# Designing a minibinder against a pentapeptide repeat protein

The target was a pentapeptide repeat-containing protein from Micrococcales.

Target sequence: MTSAYNGATLRRVDFSRAALASVAGPRLLRLDRCTFAGADLRHATLDGWRFKLCDLTGANLRGASLRGASFAGCDLTGADLRDTDLTDVWFGSVGVRRGATATRLDGVLCDAGVSLELS

Starting binder: MIRYLPGASPKEMLLARIRIAMIRERLSDEDRAELDRLVSEKYREASAAGDGQGYLRHLRELAERFERRIA

All structures and binding effects described here were predicted by computation, and none was measured in an experiment.

## 1. Pro10Leu

Binder Pro10, in the first helix, rested against target Ala18 and Ala19. Replacing it caused a large decrease in predicted affinity. Leucine contacted target Phe15 and Ala18, while binder Tyr4 and Met13 both lost Phe15, and Tyr4 lost its backbone hydrogen bond to target Asp14. The longer side chain probably displaced its neighbours.

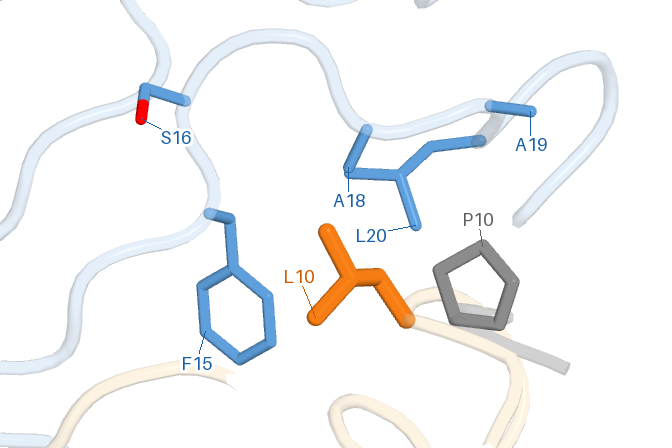
Pro10Leu beside target Phe15, Ala18 and Ala19, with the old side chain gray, the new one orange and target residues blue. The close-ups each come from a single predicted structure, whose polar contacts are dashed; the text goes by what most predictions agree on, which may be fewer bonds.

## 2. Leu14Asp+Leu15Ala+Arg17Ser

In the first helix, binder Leu14 packed against target Phe15 and Leu20, binder Leu15 met target Val23, and binder Arg17 grazed target Leu10 and Val13. Predicted affinity fell sharply, and the mutant could not be placed reliably. A carboxylate among hydrophobic groups would be costly, although the three effects could not be separated.

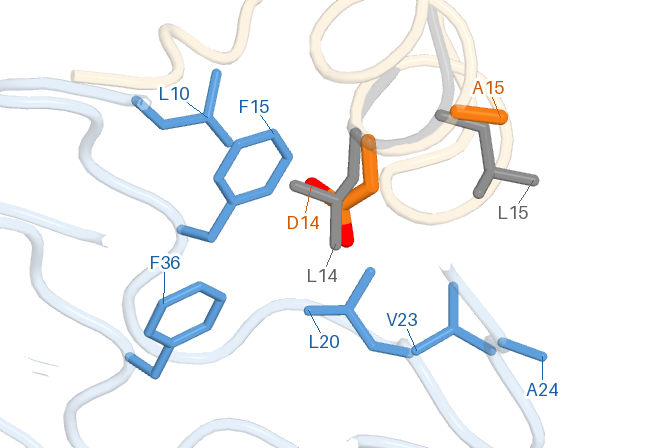
Leu14Asp and Leu15Ala overlaid on the parent pose, near target Phe15, Leu20 and Val23.

## 3. Leu14Asn+Leu15Ile+Arg17Gln

The same two binder leucines, covering target Phe15, Leu20 and Val23, were replaced along with the lightly engaged Arg17. The decrease in predicted affinity was again large. No dependable binding mode emerged, even with a neutral residue at 14 and a hydrophobic one at 15. Polarity at 14 was a plausible shared cause.

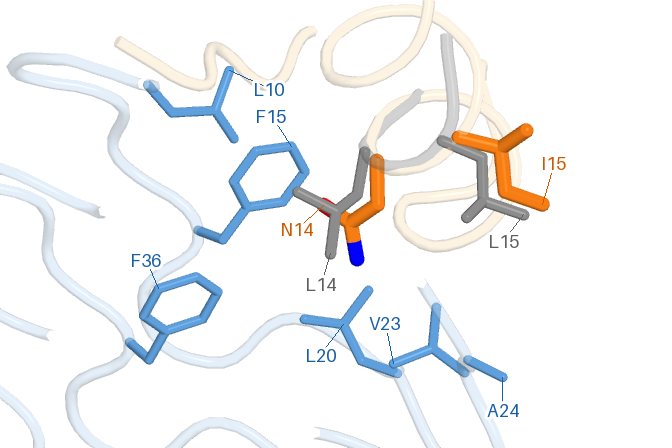
Leu14Asn and Leu15Ile overlaid on the parent pose, near target Phe15, Leu20 and Val23.

## 4. Met1Arg+Met13Gln+Ile18Asn

Binder Met1 lay against target Arg12, Val13, Asp14 and Thr35. In the first helix, Met13 touched target Phe15, and Ile18 reached target Leu10, Pro26, Leu29 and Trp49. This mutant had far lower predicted affinity and an uncertain position on the target. Three nonpolar side chains had become polar together, probably weakening several hydrophobic contacts at once.

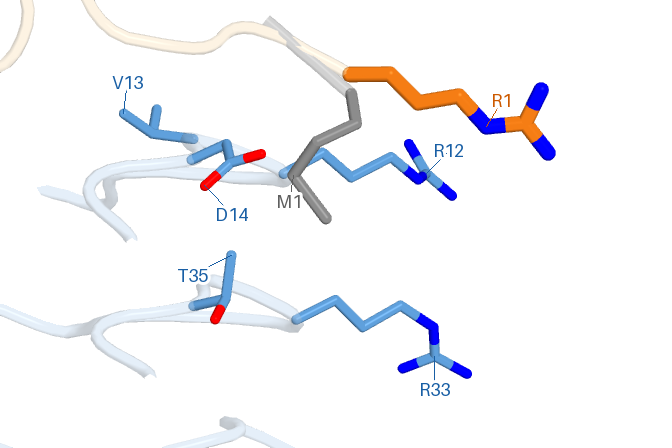
Met1Arg overlaid on the parent pose, near target Arg12, Val13, Asp14 and Thr35.

## 5. Ile18Val

Binder Ile18, which contacted target Leu10, Pro26, Leu29 and Trp49, was shortened by one carbon. Predicted affinity dropped steeply. Valine kept target Pro26 and Leu29 but lost Leu10 and Trp49, and a new contact between binder Leu14 and target Val23 did not compensate. The site apparently required reach as well as hydrophobicity.

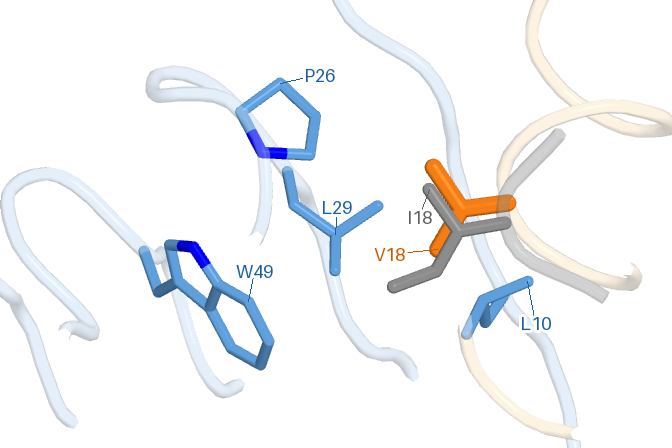
Ile18Val among target Leu10, Pro26, Leu29 and Trp49.

## 6. Arg17Met+Ser28Pro+Arg57Ala

Binder Arg17 only brushed target Leu10 and Val13, while Ser28 in a loop and Arg57 in the third helix had no stable target contacts. Predicted affinity increased, and this mutant became the parent sequence. Met17 packed against target Val13 and Phe15, a surface likely to suit a flexible nonpolar chain better than a charged one. Pro28 and Ala57 stayed off the interface, but indirect contributions could not be excluded.

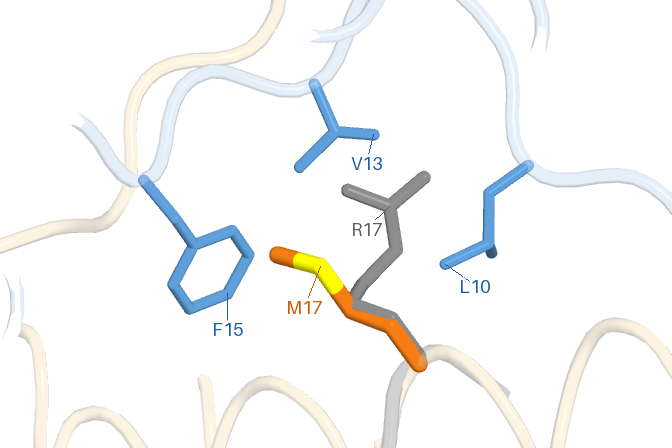
Arg17Met beside target Leu10, Val13 and Phe15.

## 7. Ile2Asp+Met13Tyr+Met17Phe

Binder Ile2, in the N-terminal loop, made backbone hydrogen bonds with target Arg12 and Asp14. Binder Met13 and Met17 shared target Phe15, with Met17 also touching target Val13. A large decrease in predicted affinity followed. All three positions kept those contacts, and binder Leu14 gained target Val23, but binder Tyr4 lost its backbone bond to target Asp14. Two added rings may have crowded the area, or the aspartate may have unsettled the loop.

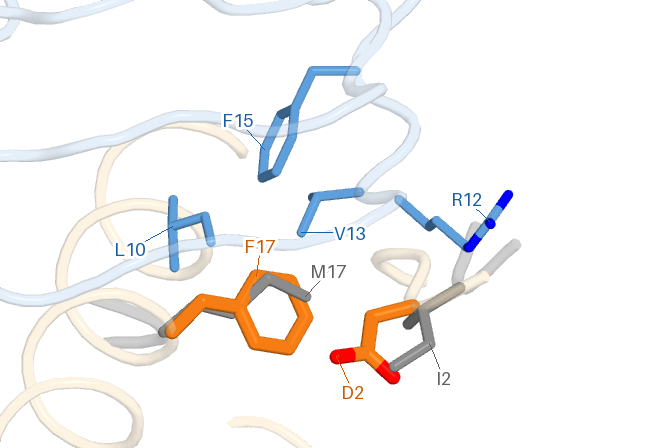
Ile2Asp and Met17Phe near target Arg12, Val13 and Phe15.

## 8. Ser9Asp+Lys11Ala+Leu62Gln

Binder Lys11, in the first helix, lay along target Leu20 and Val23 and hydrogen-bonded to the backbone of target Ala21. Binder Ser9 and Leu62 had no lasting target contacts. Predicted affinity decreased. Ala11 merely grazed target Val23, and the binder shifted: its Tyr4 moved from target Phe15 to Ala19 and Leu20, and its Ile2 lost the bond to target Arg12. Removing the lysine was a likely, though not isolated, cause.

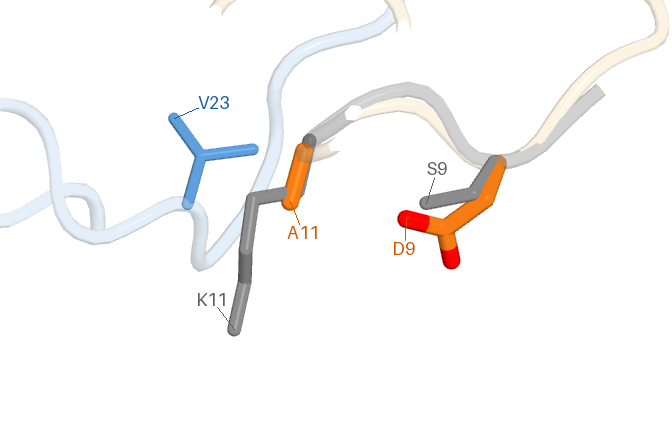
Lys11Ala and Ser9Asp with target Val23, the parent binder overlaid on the mutant pose.

## 9. Met13Glu

Binder Met13 packed against target Phe15 from the first helix. Its replacement increased predicted affinity, and Glu13 was carried into the parent sequence. Glutamate kept the Phe15 contact, presumably through its methylene groups, and binder Arg3 gained a hydrogen bond to the backbone of target Ser16. Tolerance of a charge suggested a partly exposed position, though the source of the gain was unclear.

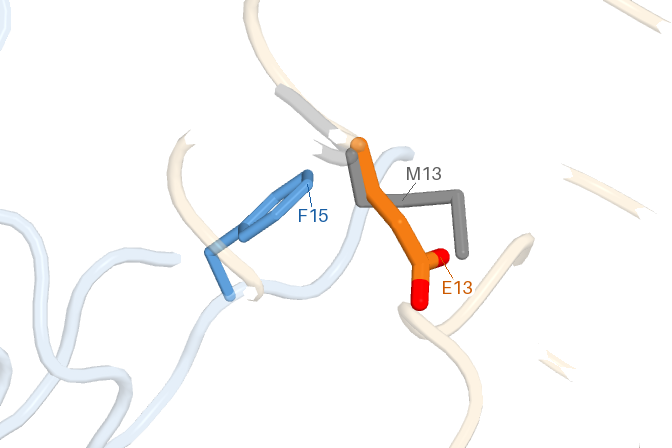
Met13Glu beside target Phe15.

## 10. Arg3Pro+Lys11Ala+Glu25Ser

Binder Arg3 formed a salt bridge with target Asp14 and hydrogen bonds with target Ser16, despite lying near the like charge of target Arg17. Binder Lys11 engaged target Leu20, Ala21 and Val23, and binder Glu25 touched target Ala8. The mutant showed a large decrease in predicted affinity. Pro3 made no persistent contact, and Ala11 and Ser25 only skimmed the surface. Losing the polar anchors at 3 and 11 together probably mattered.

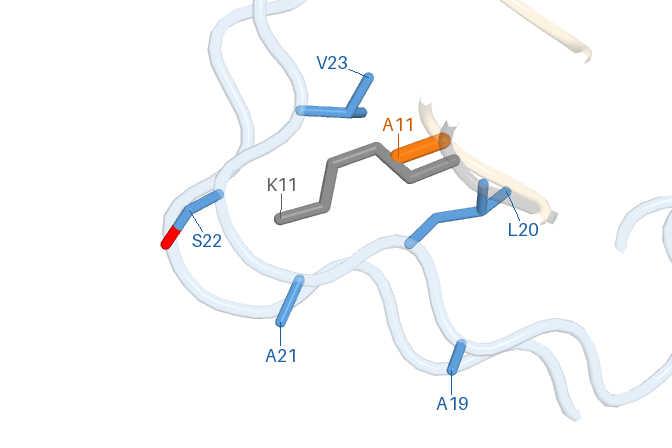
Lys11Ala near target Ala19, Leu20, Ala21 and Val23.

## 11. Ala21Leu

Binder Ala21, in the first helix, lightly touched target Ala8, Thr9 and Leu10. With leucine there, predicted affinity was much lower. The new side chain packed against target Leu10 with no evident losses elsewhere, so the contacts did not explain the result. The helix may have sat too close to the target strand to accommodate leucine comfortably.

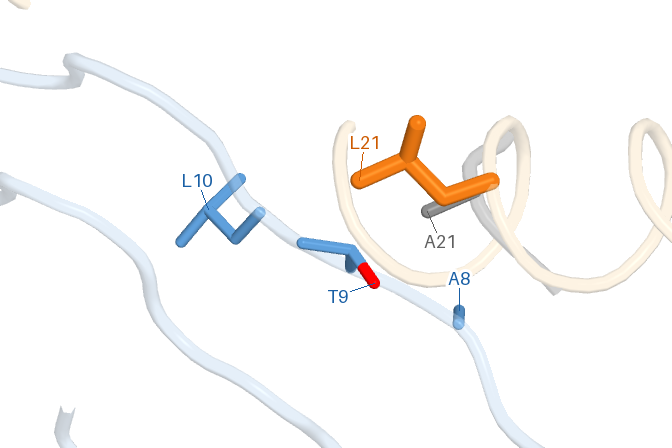
Ala21Leu facing target Ala8, Thr9 and Leu10.

## 12. Lys11Glu

This replacement reversed the charge of binder Lys11, which packed on target Leu20 and Val23 and bonded to the backbone of target Ala21. Predicted affinity decreased greatly. Glutamate made only glancing contact with target Val23 and Ala24, and the binder moved, losing hydrogen bonds to target Arg12 and Ser16. Like alanine, glutamate is shorter than lysine and cannot donate a side-chain hydrogen bond to a backbone carbonyl, which could explain the losses with both.

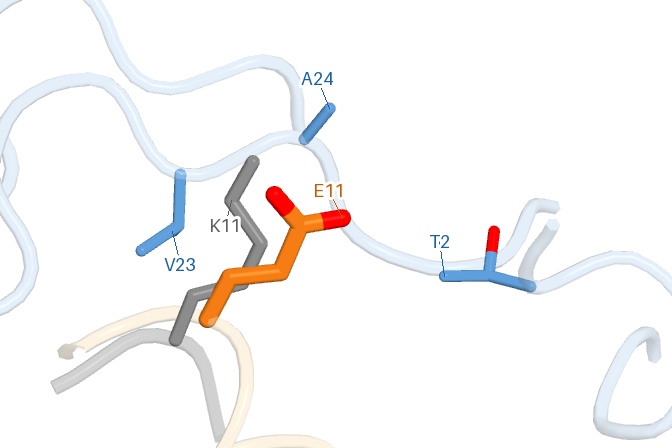
Lys11Glu near target Val23 and Ala24, the parent binder overlaid on the mutant pose.

## 13. Met22Leu+Pro28His+Ala71Met

Binder Met22, late in the first helix, contacted target Tyr5, Ala8 and Pro26. Binder Pro28 and the terminal Ala71 had no steady partners on the target. The three replacements brought a large decrease in predicted affinity. Leu22 exchanged target Pro26 for Leu10, and the binder shifted, breaking hydrogen bonds to target Arg12 and Ser16. A branched chain may have fitted less well than methionine, but it was not tested alone.

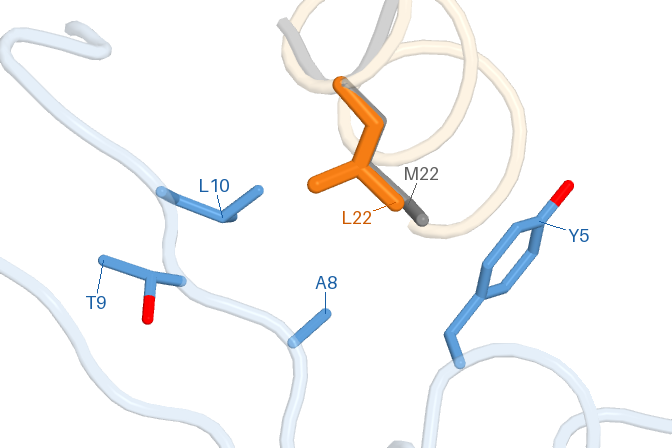
Met22Leu near target Tyr5, Ala8 and Leu10, the parent binder overlaid on the mutant pose.

## 14. Pro10Trp+Ala21Met+Glu25Asn

Along the first helix, binder Pro10 sat against target Phe15, Ala18 and Ala19, binder Ala21 skimmed target Ala8 to Leu10, and binder Glu25 touched target Ala8. Predicted affinity fell a long way, and no reliable complex was obtained. Enlarging either 10 or 21 alone had already been unfavorable, so excess bulk was a reasonable explanation.

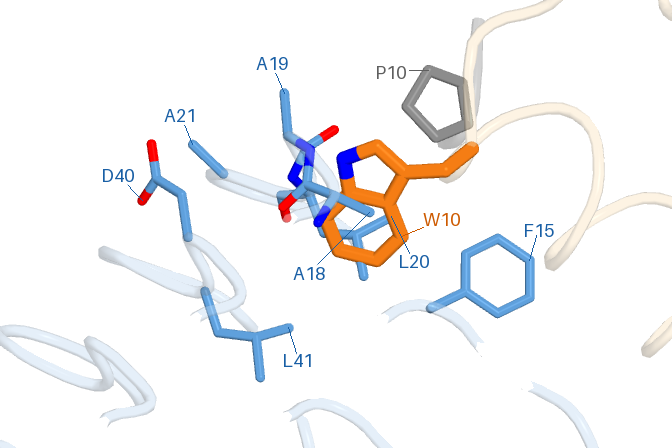
Pro10Trp overlaid on the parent pose, near target Phe15, Ala18, Ala19 and Leu20.

## 15. Glu13Pro

Binder Glu13 rested against target Phe15. Proline in its place produced a large decrease in predicted affinity. The contact vanished and the binder shifted, gaining some packing along the helix but losing hydrogen bonds to target Arg12 and Ser16. Proline lacks a backbone amide hydrogen and may have distorted the first helix.

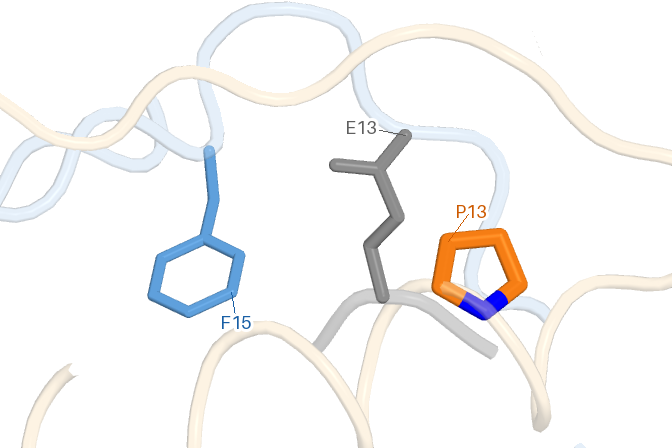
Glu13Pro with target Phe15.

## 16. Tyr4Asn+Pro10Tyr+Leu14Phe

Binder Tyr4 made a backbone hydrogen bond with target Asp14 and packed on target Phe15 and Ala18. Binder Pro10 and Leu14 also bordered target Phe15, reaching target Ala19 and Leu20 respectively. Predicted affinity decreased sharply. Phe14 spread onto additional target residues, including Leu31, Phe36 and Trp49, and Tyr10 kept the proline's partners. However, Asn4 scarcely touched the target, and binder Arg3 lost its bonds to target Ser16. Broader helix packing apparently could not offset a loosened N-terminal loop.

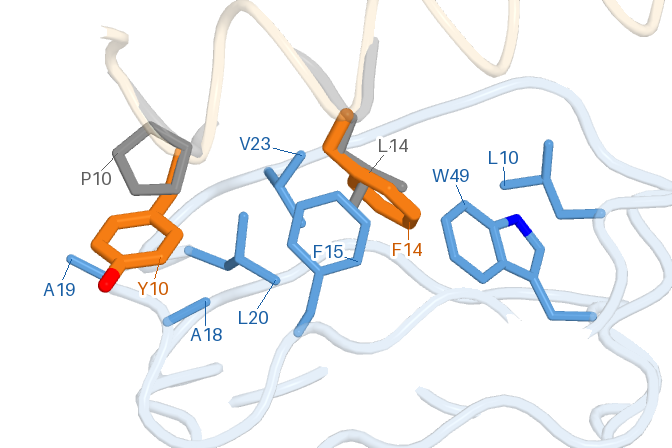
Leu14Phe and Pro10Tyr among target Phe15, Ala18, Leu20, Val23 and Trp49.

## 17. Met1Trp

At the tip of the N-terminal loop, binder Met1 lay over target Arg12, Val13 and Asp14. The mutant's predicted affinity was far below that of the parent sequence. Tryptophan found no stable contact, and binder Arg3 lost its bond to the backbone of target Ser16. The rigid ring probably could not follow the surface as methionine did.

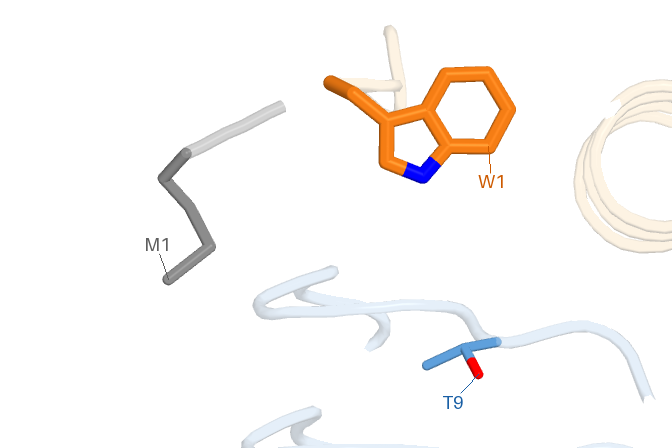
Met1Trp with target Thr9, the parent binder overlaid on the mutant pose.

## 18. Glu13Ile

Binder Glu13, packed on target Phe15, was exchanged for a branched hydrophobic residue. Predicted affinity was essentially unchanged, and glutamate was retained. Isoleucine only brushed Phe15, and binder Arg3 lost its bond to the backbone of target Ser16. Neither that bond nor a negative charge at 13 therefore seemed essential, leaving the earlier gain over methionine unexplained.

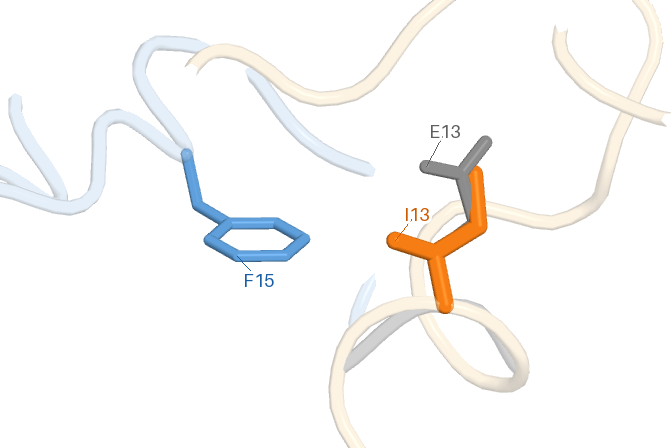
Glu13Ile beside target Phe15.

## 19. Glu25Pro+Pro28Lys+Arg32Lys

Binder Glu25 touched target Ala8 near the end of the first helix, while Pro28 and the second helix's Arg32 had no stable target contacts. Predicted affinity stayed about level, and the parent sequence was kept. Pro25 packed against target Asn6 and Gly7, perhaps offsetting lost contacts of binder Met22 with target Tyr5 and binder Arg3 with the backbone of target Ser16. These peripheral positions appeared permissive.

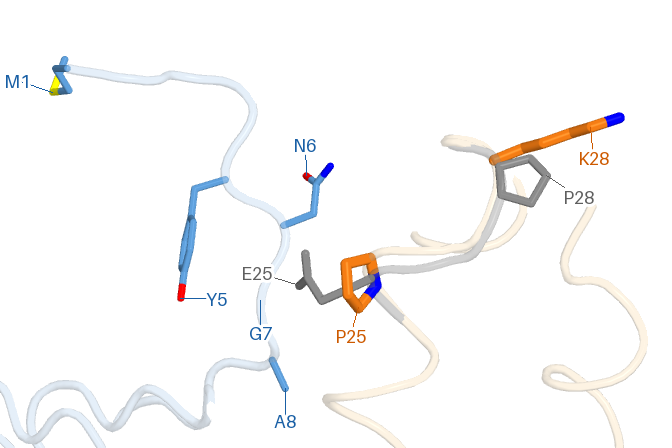
Glu25Pro and Pro28Lys, with target Tyr5, Asn6, Gly7 and Ala8.

## The best design and what the predictions favored

The best design carried Met13Glu+Arg17Met+Ser28Pro+Arg57Ala. Its predicted affinity was far higher than that of the starting binder, and its interface was modelled with confidence.

Final binder: MIRYLPGASPKEELLAMIRIAMIRERLPDEDRAELDRLVSEKYREASAAGDGQGYLAHLRELAERFERRIA

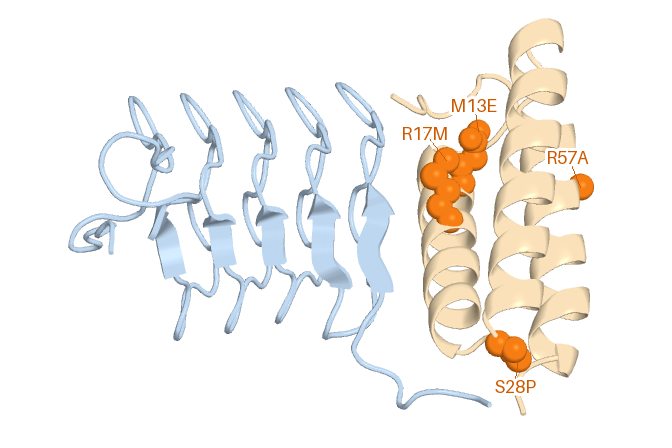
The final complex, with the target pale blue, the binder pale orange and the side chains that differ from the start as orange spheres.

The predictions favored an N-terminal loop held along target Arg12 to Ser16. Binder positions 2 and 4 supplied backbone hydrogen bonds, supported by a flexible Met1, an Arg3 paired with target Asp14, and an aromatic Tyr4 against target Phe15.

On the first helix, they favored closely fitted nonpolar side chains: Pro10, Leu14 and Met17 around target Phe15, Leu15 on target Val23, Ile18 reaching target Pro26, Leu29 and Trp49, and Met22 against target Tyr5, Ala8 and Pro26. Support for Leu14, Leu15, Met17 and Met22, as for Arg3 and Tyr4, came only from combined replacements. Binder position 11 was best served by lysine's long chain and hydrogen-bond donor, and position 21 by a small alanine. Position 13 accepted glutamate or isoleucine, and positions 25, 28 and 32 appeared to allow some variation.

The changes to avoid were added bulk at binder positions 1, 10 and 21, shortening at 18, loss of the lysine at 11, proline at 13, and probably polar residues at 14 and 18. Extra contacts did not raise predicted affinity when they came at the expense of the loop's backbone pairing with the target.